Researcher: The feature that stands out on this target is a phenylalanine held out on a loop, beside a strand whose edge is open for pairing. The target is a CarD-like/TRCF RNAP-interacting domain-containing protein from Lachnospiraceae, and the binder is a 76-residue minibinder.
Target: MYNVNDVVVHENGGVYRVAAIGKPDFVNGPETYYTLRSVGNEESTIYVKLNNDKVYMRPVMSRKEAKEYLEQLPEMTAEYEANNKERERLSRQILKSCEVSQYLKLMKAILLEQDRKKKNGKKLNCSDEKNLQRAEKMLISEFAVVFNITVEKARSSVFEAVFDKEMDA
Starting binder: GPSPIEKLLKEFNKVLKKIEKELKKNPDAKKIKKLIKKADKVYKDILDQFFIFPEESAKKLHKAIKKFEKLLKKYE

Backbone model:
């Protein structure tokens, strides 16, 4: 399925490199695991059992796909559901999917709402803030890895695309 | 609160403590054998129920299994 040095996105929203495949030191059985190490600034390790249907992972997007998403982002339709309960339900569904396009729409919708609220002296509710942070973390980490740039540069590129002034018209 | 992995790790360590206590007291081969069987079951339950292990949990489980191996050698 995956090989050592493959870069994957885990359902927890983290981007990891496969550091090893085999039997970790806590296993006294036949079970094998991916040893996944976070990419970027965070040093974290998780162990994921091979041949399981419980843990969703996907490869990082291609460089071509990443370029296309950034180009689409200024014109991307991003609806902010007004009903709080329905919005939270939809947000949870999107975050569980780990799909780049859905994450981009969610992030853009919340960022634009955050900007509008800030101009009126208001803040996002706690649920939206949490969901925004989770979507941002995954997307920015993935873009940074795919383009081989810093997290700060990736954040800047994403935010410039979301808040493109030519699109504000 | 304590994760489901942490709860089972606690149970595993609790059983290991009972084995250690029995080995120090007056070893009862039947009682110790029963406790070893229980410890093995809890460990297998941990590996069967969880598909992701954070590094902290993995380190704790490693320490616990090393203690279990030591206790097995003392029993034998």
């Amino acid at each position: 399925m995956y090989n050592v040095n493959d870069v994957v996105v885990h359902e927890n929203g983290g981007v990891y490199r496969v550091a090893a495949i085999g039997k970790p030191d806590f296993v006294n059985g036949p079970e094998t695991y991916y040893t996944l190490r976070s990419v970027g600034n965070e040093e974290s390790t998780i162990y994921v059992k091979l041949n399981n249907d419980k843990v969703y992972m996907r490869p990082v997007m291609s460089r071509k796909e990443a370029k296309e998403y950034l180009e689409q982002l200024p014109e991307m339709t991003a609806e902010y559901e007004a009903n709080n309960k329905e919005r939270e339900r939809l947000s949870r569904q999107i975050l569980k999917s780990c799909e780049v396009s859905q994450y981009l729409k969610l992030m853009k919708a919340i960022l634009l709402e955050q900007d509008r609220k800030k101009k009126n002296g208001k803040k996002l509710n706690c649920s939206d803030e949490k969901n925004l942070q989770r979507a941002e973390k995954m997307l920015i980490s993935e873009f940074a890895v795919v383009f081989n740039i810093t997290v700060e540069k990736a954040r800047s590129s994403v935010f410039e695309a979301v808040f493109d002034k030519e699109m504000d018209a | 609160g304590p994760s489901p992995i942490e709860k089972l790790l606690k149970e595993f360590n609790k059983v290991l403590k009972k084995i250690e206590k029995e080995l120090k007291k007056n070893p009862d081969a039947k009682k110790i054998k029963k406790l070893i069987k229980k410890a093995d079951k809890v460990y297998k339950d941990i590996l069967d129920q969880f598909f992701i292990f954070p590094e902290e949990s993995a380190k704790k489980l490693h320490k616990a299994i090393k203690k279990f191996e030591k206790l097995l050698k003392k029993y034998e």
How does the binder meet that phenylalanine?

Modeller: It is F26, and the binder's L47, F53, A58, L61 and H62 all pack against it. Binder residues 51 to 55 run along the target's strand, around T45 to K49. Nobody has made or tested any of these proteins; structures, rankings and binding effects are all computed.

Researcher: The first candidate combines Y43D and F53I. What do the old residues do?

Modeller: Y43, on helix 2, uses its side chain to hydrogen-bond the backbone of the target's F26 and N28. F53, on the binder's strand, packs on F26, Y33 and Y47 and pairs backbone to backbone with Y47. The double mutant comes out behind in the prediction, so the start remains the current lead. D43 only grazes N28, while I53 keeps the pairing but loses Y47 packing. The shorter acid probably cannot replace tyrosine's reach, though the two changes aren't separated.

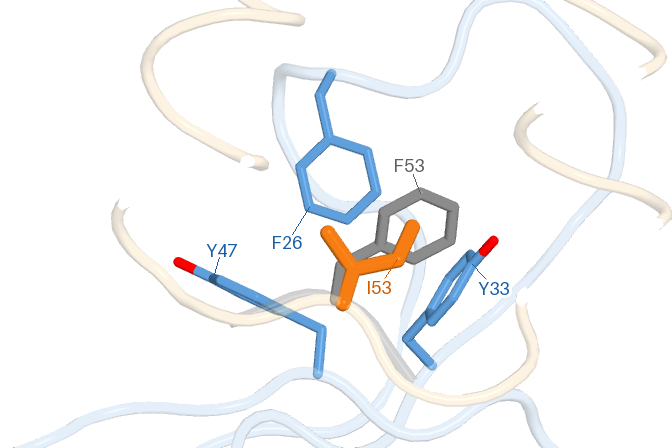
F53I, with the old side chain in gray, the new one in orange and the target's F26, Y33 and Y47 in blue. In every panel, a dashed line is a polar contact in that particular model; the text follows the consensus of the predictions, so the two can differ.

Researcher: Next, F53W with E55N. What does E55 contribute?

Modeller: E55 begins helix 3, pairing through its backbone with the target's T45 and packing on it. This candidate is far inferior by the score, and the lead stands. W53 still packs on F26 and Y47 but leaves Y33, and N55 even adds a hydrogen bond to Y47. Tryptophan's bulk may fit poorly here; the contacts alone don't explain so large a drop.

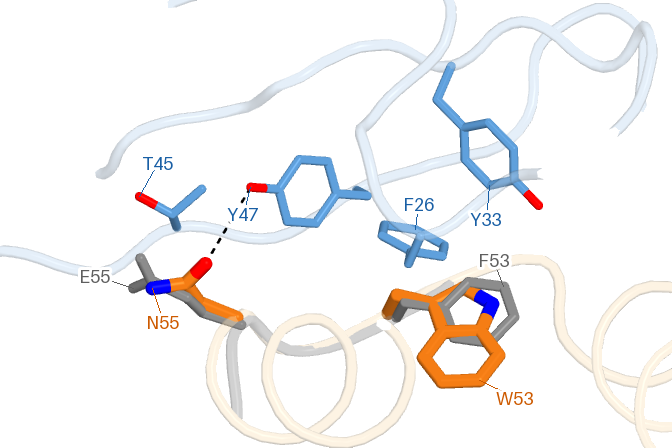
F53W and E55N, with the target's F26, Y33, T45 and Y47.

Researcher: Then I52H, F53L and L61Y together?

Modeller: I52 packs on the target's I46, V48 and V55; L61, on helix 3, packs on F26, as F53 does. The triple mutant falls far behind in the prediction and is dropped. The model finds no trustworthy placement for it, so there are no new contacts to read. Disturbing three greasy contacts at once may be too much, but no single change can be blamed.

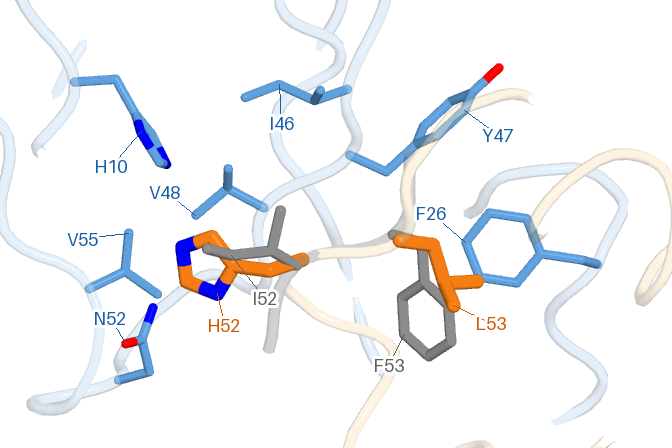
I52H and F53L, laid onto the earlier design's pose, with the target's H10, F26, I46, Y47, V48, N52 and V55.

Researcher: What about F51P plus I52T, still on the starting design?

Modeller: F51, in the loop before the strand, pairs its backbone with K49 and packs on K49, N52 and K54. I52 has the greasy contacts just described. This pair is expected to enhance affinity, and becomes the current lead. P51 keeps the backbone pairing, and T52 hydrogen-bonds the target's H10 while still packing on I46 and V48. Nearby, the binder's D48 gains a salt bridge with K49. A small polar side chain plausibly suits H10, but the two mutations arrive together.

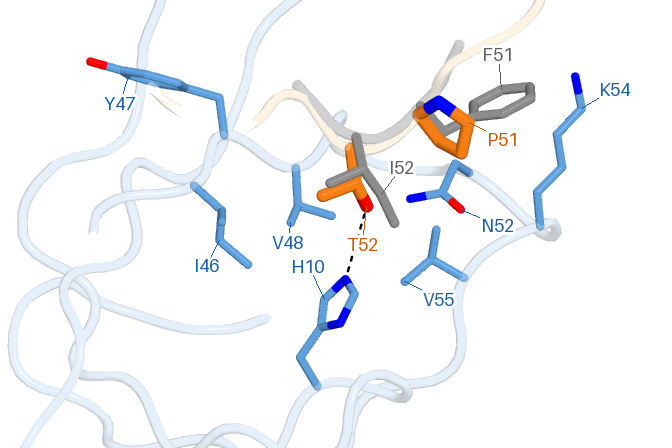
F51P and I52T, with the target's H10, I46, Y47, V48, N52, K54 and V55.

Researcher: On that lead, L47I and E55I?

Modeller: L47, on helix 2, packs on F26; E55 still pairs with T45. The candidate is inferior by the score, so P51 and T52 carry on without it. I47 touches F26 and E31 and its backbone bonds to K49, while I55 adds packing on Y47. Yet the binder's I65 loses its contact with N28. More local contacts don't bring a better ranking, and the contacts don't say why.

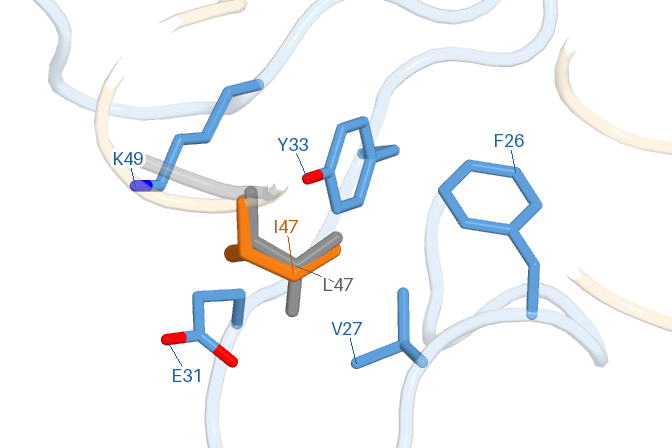
L47I, with the target's F26, V27, E31, Y33 and K49.

Researcher: Y43W and E55Y put two large aromatics in. How do they do?

Modeller: Y43's side chain holds the loop backbone at F26 and N28, and E55 sits against T45. Together the mutations are expected to reduce affinity, and the lead is unchanged. W43 merely brushes F26 and N28, its hydrogen bonds gone; Y55 keeps what E55 had. Losing tyrosine's hydroxyl is a likely cost, since tryptophan offers no equivalent group.

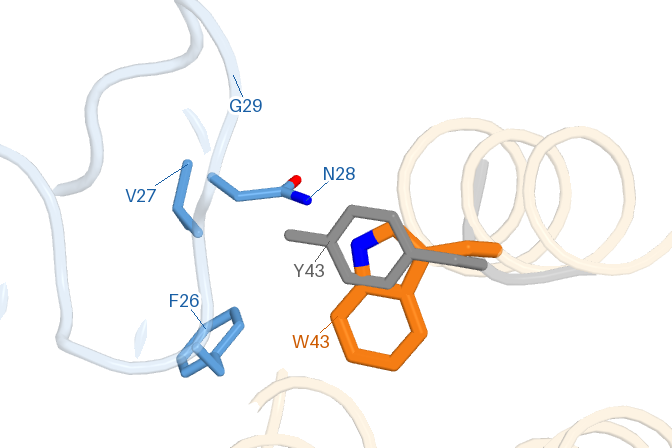
Y43W, with the target's F26, V27, N28 and G29.

Researcher: Try T52L, F53L and L61N.

Modeller: T52 bonds to H10, while F53 packs on F26 and Y33 and L61 on F26. The triple mutant lands far behind in the prediction, leaving the lead in place. No reliable pose emerges. N61 puts a polar group where a greasy one met F26, which may hurt, but the other two changes could matter as much.

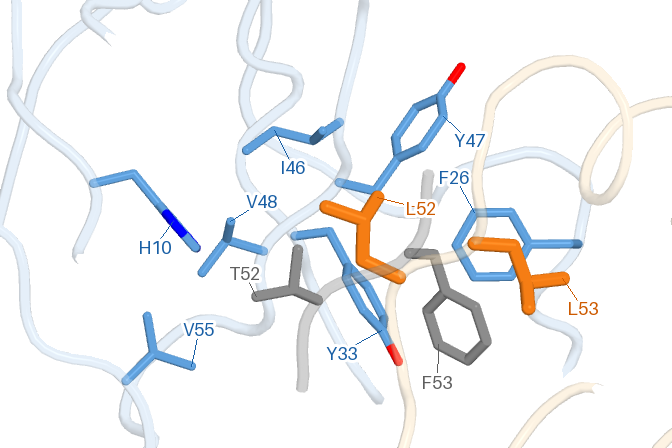
T52L and F53L, laid onto the earlier design's pose, with the target's H10, F26, Y33, I46, Y47, V48 and V55.

Researcher: And T52K, K60V and H62K?

Modeller: Besides T52, this alters H62, on helix 3, whose side chain hydrogen-bonds the backbone of D25 and packs on D25 and F26. K60 has no steady contact with the target. The set is far inferior by the score and goes no further. K52 finds a salt bridge with the target's E11 and K62 one with D25, but the bond to H10, the packing on F26 and D48's salt bridge with K49 all vanish. New charge pairs apparently don't repay those losses.

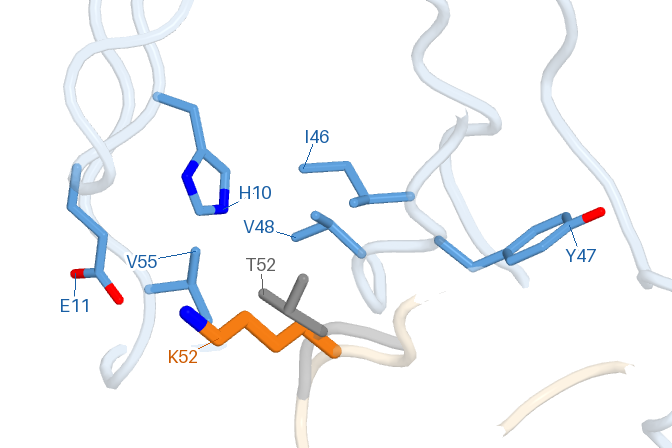
T52K, with the target's H10, E11, I46, Y47, V48 and V55.

Researcher: F53E with L61N?

Modeller: Both old residues pack on F26, and F53 also on Y33. The pair is expected to reduce affinity greatly; the lead holds. With no dependable pose, only the chemistry is left to go on: a charged and a polar side chain are poor company for an aromatic ring.

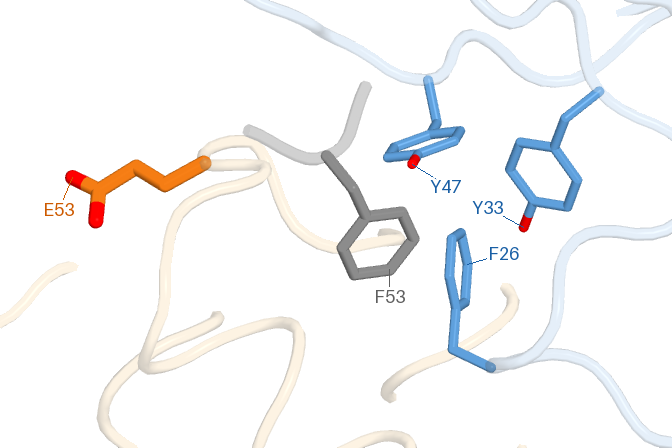
F53E, laid onto the earlier design's pose, with the target's F26, Y33 and Y47.

Researcher: Does the opposite charge fare differently, as F53K, E55K and H62F?

Modeller: The positions are familiar: F53 on F26 and Y33, E55 on T45, H62 on D25 and F26. This candidate, too, comes out far behind in the prediction, and is set aside. The complex again has no believable placement. Lysine at 53 swaps a greasy contact for charge, a plausible problem, though all three changes are entangled.

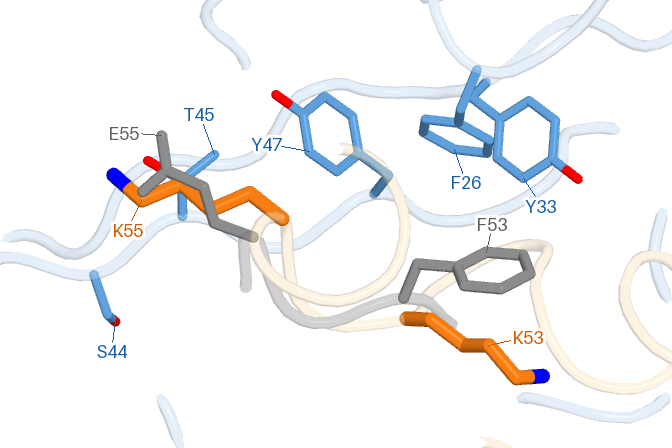
F53K and E55K, laid onto the earlier design's pose, with the target's F26, Y33, S44, T45 and Y47.

Researcher: L47A and H62D?

Modeller: L47 covers F26, and H62 bonds to the backbone of D25. The double mutant is far inferior by the score, so both old residues stay. A47 no longer packs on F26, and D62 sits near D25, acid against acid. Lost greasy surface and like-charge repulsion both fit the result.

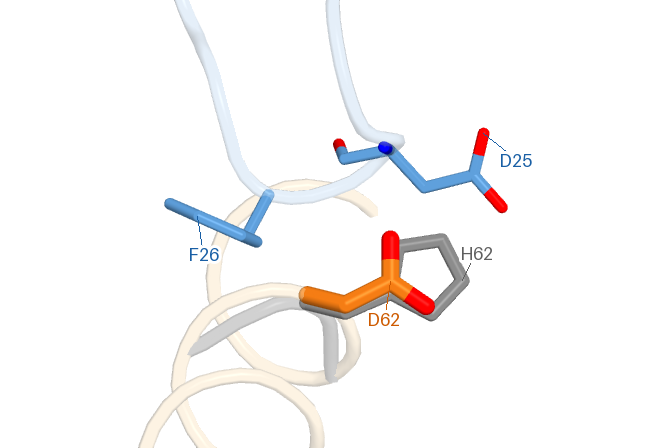
H62D, with the target's D25 and F26.

Researcher: Now F53I, A58F and H62E.

Modeller: A58, on helix 3, is a small residue packed on the target's F26 and Y47. F53 and H62 are as before. The combination is expected to reduce affinity, and the lead remains. F58 reaches P24 as well, but I53 loses its packing, E62 loses its bond to D25's backbone, and L47 comes off F26. The larger ring may crowd its neighbours.

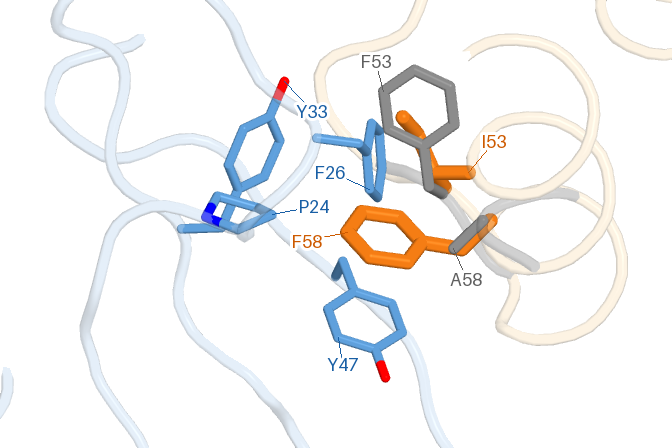
F53I and A58F, with the target's P24, F26, Y33 and Y47.

Researcher: T52Y, A58S and I65V?

Modeller: T52 bonds to H10, A58 packs on F26 and Y47, and I65, further along helix 3, packs on N28. The trio trails far behind in the prediction and is not kept. Y52 stacks up contacts with H10 and V48 but loses the hydrogen bond and I46; S58 keeps its contacts, and V65 scarcely meets the loop. Tyrosine is probably too large at 52.

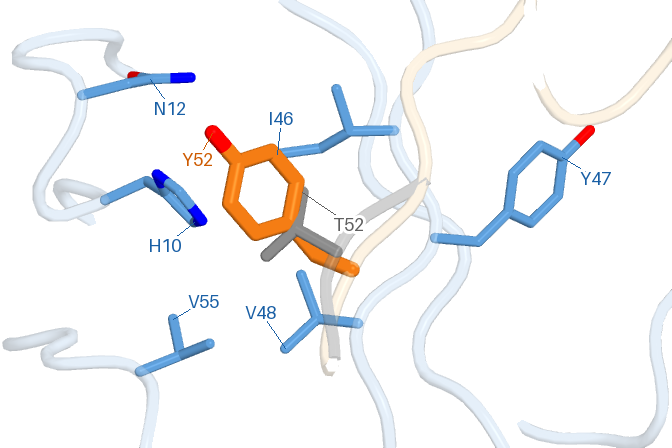
T52Y, with the target's H10, N12, I46, Y47, V48 and V55.

Researcher: L47N and A58E?

Modeller: Both old side chains pack on F26, A58 also on Y47. By the score the pair is far inferior, and the lead is untouched. No pose can be trusted, but placing polar and charged groups against F26 is a reasonable suspect.

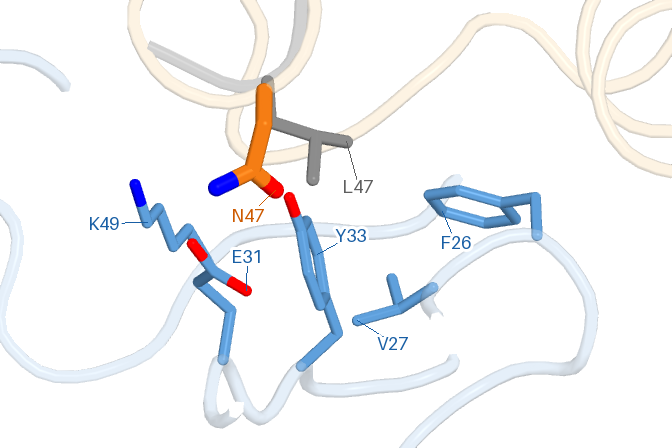
L47N, laid onto the earlier design's pose, with the target's F26, V27, E31, Y33 and K49.

Researcher: A58N with L61P?

Modeller: These are neighbours on helix 3, both against F26. The pair is expected to reduce affinity severely and is rejected. Again the pose is unreliable. Proline commonly breaks helices, so L61P is the likelier culprit, though A58N isn't tested alone.

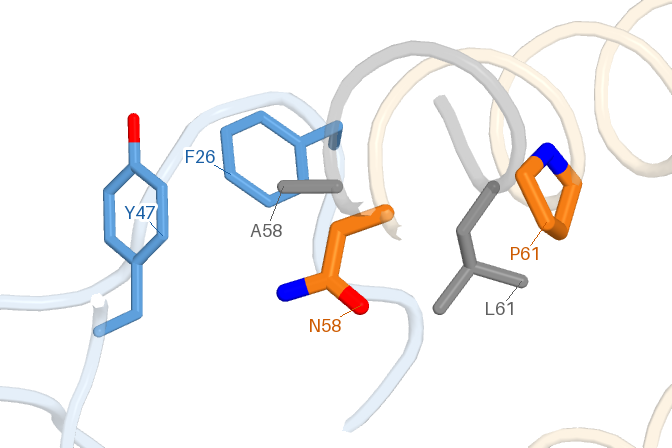
A58N and L61P, with the target's F26 and Y47.

Researcher: K37E, F53I and I65N?

Modeller: K37, on helix 2, has no steady contact with the target. F53 packs on F26 and Y33, and I65 on N28. This candidate comes out ahead in the prediction and becomes the current lead. E37 still touches nothing steadily; I53 keeps F26 and the backbone pairing with Y47 but gives up Y33. N65 hydrogen-bonds both N28 and the backbone of F26. Those polar bonds are a plausible gain, but the three changes aren't separated.

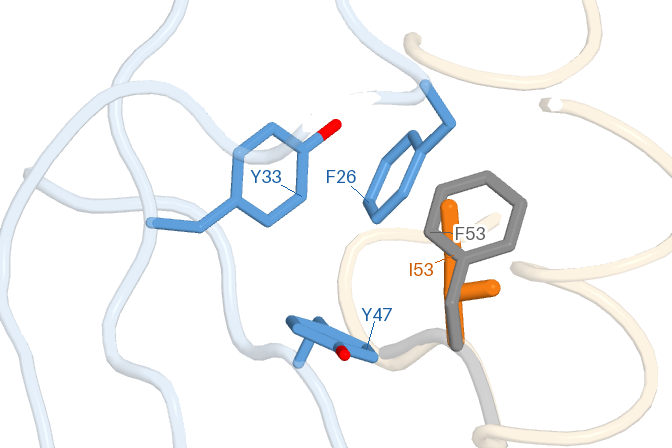
F53I, with the target's F26, Y33 and Y47.

Researcher: From there, I53A, E55L and L61M?

Modeller: I53 and L61 pack on F26, and E55 on T45. The triple mutant is inferior by the score, so the new lead stands. A53 and M61 still touch F26, and L55 adds Y47, but Y43 loses its bond to N28's backbone. Alanine offers less greasy surface, which may contribute.

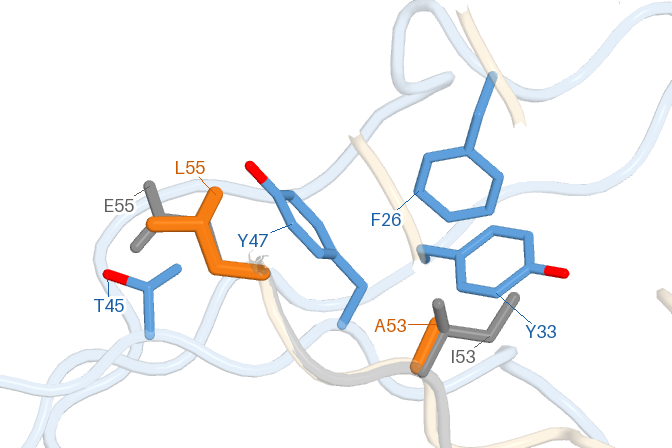
I53A and E55L, with the target's F26, Y33, T45 and Y47.

Researcher: And P54Q with H62S?

Modeller: P54 only grazes T45 and I46, while H62 bonds to D25's backbone and packs on D25 and F26. The pair is level with the lead in the prediction, so nothing is replaced. Q54 grazes the same residues; S62 keeps the packing but not the hydrogen bond. That bond may matter little, unless Q54 offsets its loss.

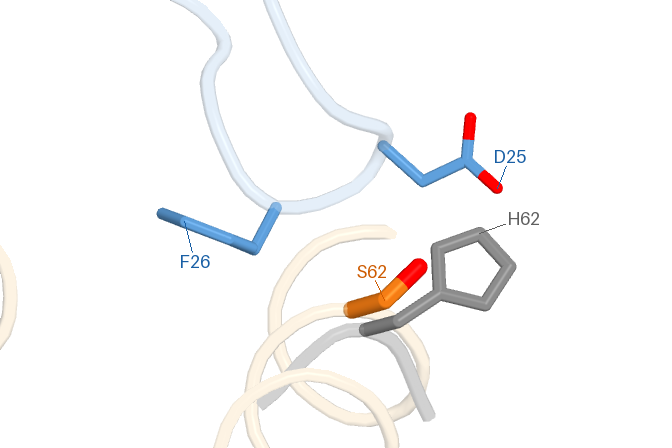
H62S, with the target's D25 and F26.

Researcher: Which design is best overall?

Modeller: The one carrying F51P, I52T, K37E, F53I and I65N, predicted to be far better than the start.
Best design: GPSPIEKLLKEFNKVLKKIEKELKKNPDAKKIKKLIEKADKVYKDILDQFPTIPEESAKKLHKANKKFEKLLKKYE

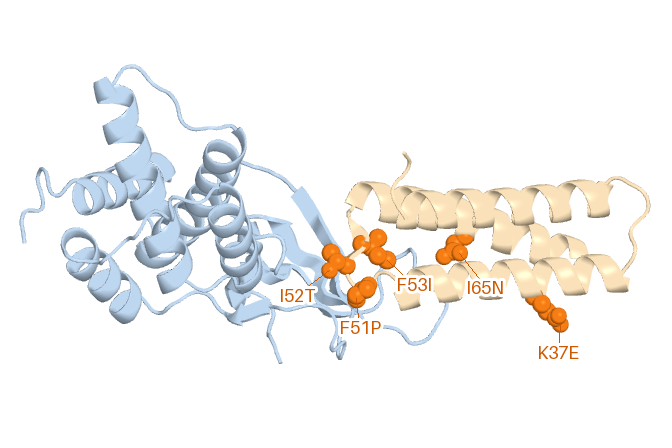
The whole final complex, with the target in pale blue, the binder in pale orange and the side chains that differ from the start as orange spheres.

Researcher: So what does this target want from a binder?

Modeller: The predictions favor a greasy cover over F26: leucine at 47 and 61, a small alanine at 58, and isoleucine at 53, which wins only alongside K37E and I65N and trails in two other combinations. Polar or charged replacements at these four positions all fall behind, always with partners. Along the strand, the backbone pairing with T45, Y47 and K49 is worth keeping, but it doesn't rescue a candidate by itself. Threonine at 52 suits H10 better than the larger side chains tried, and proline at 51 travels with it. Around the loop, Y43 and N65 supply hydrogen bonds to F26 and N28. Glutamate at 55 outlasts every substitute, for reasons the contacts leave unclear. At 62, avoid an acid beside D25; histidine serves, and serine may. Most lessons rest on combined mutations, so each is a lead to test singly.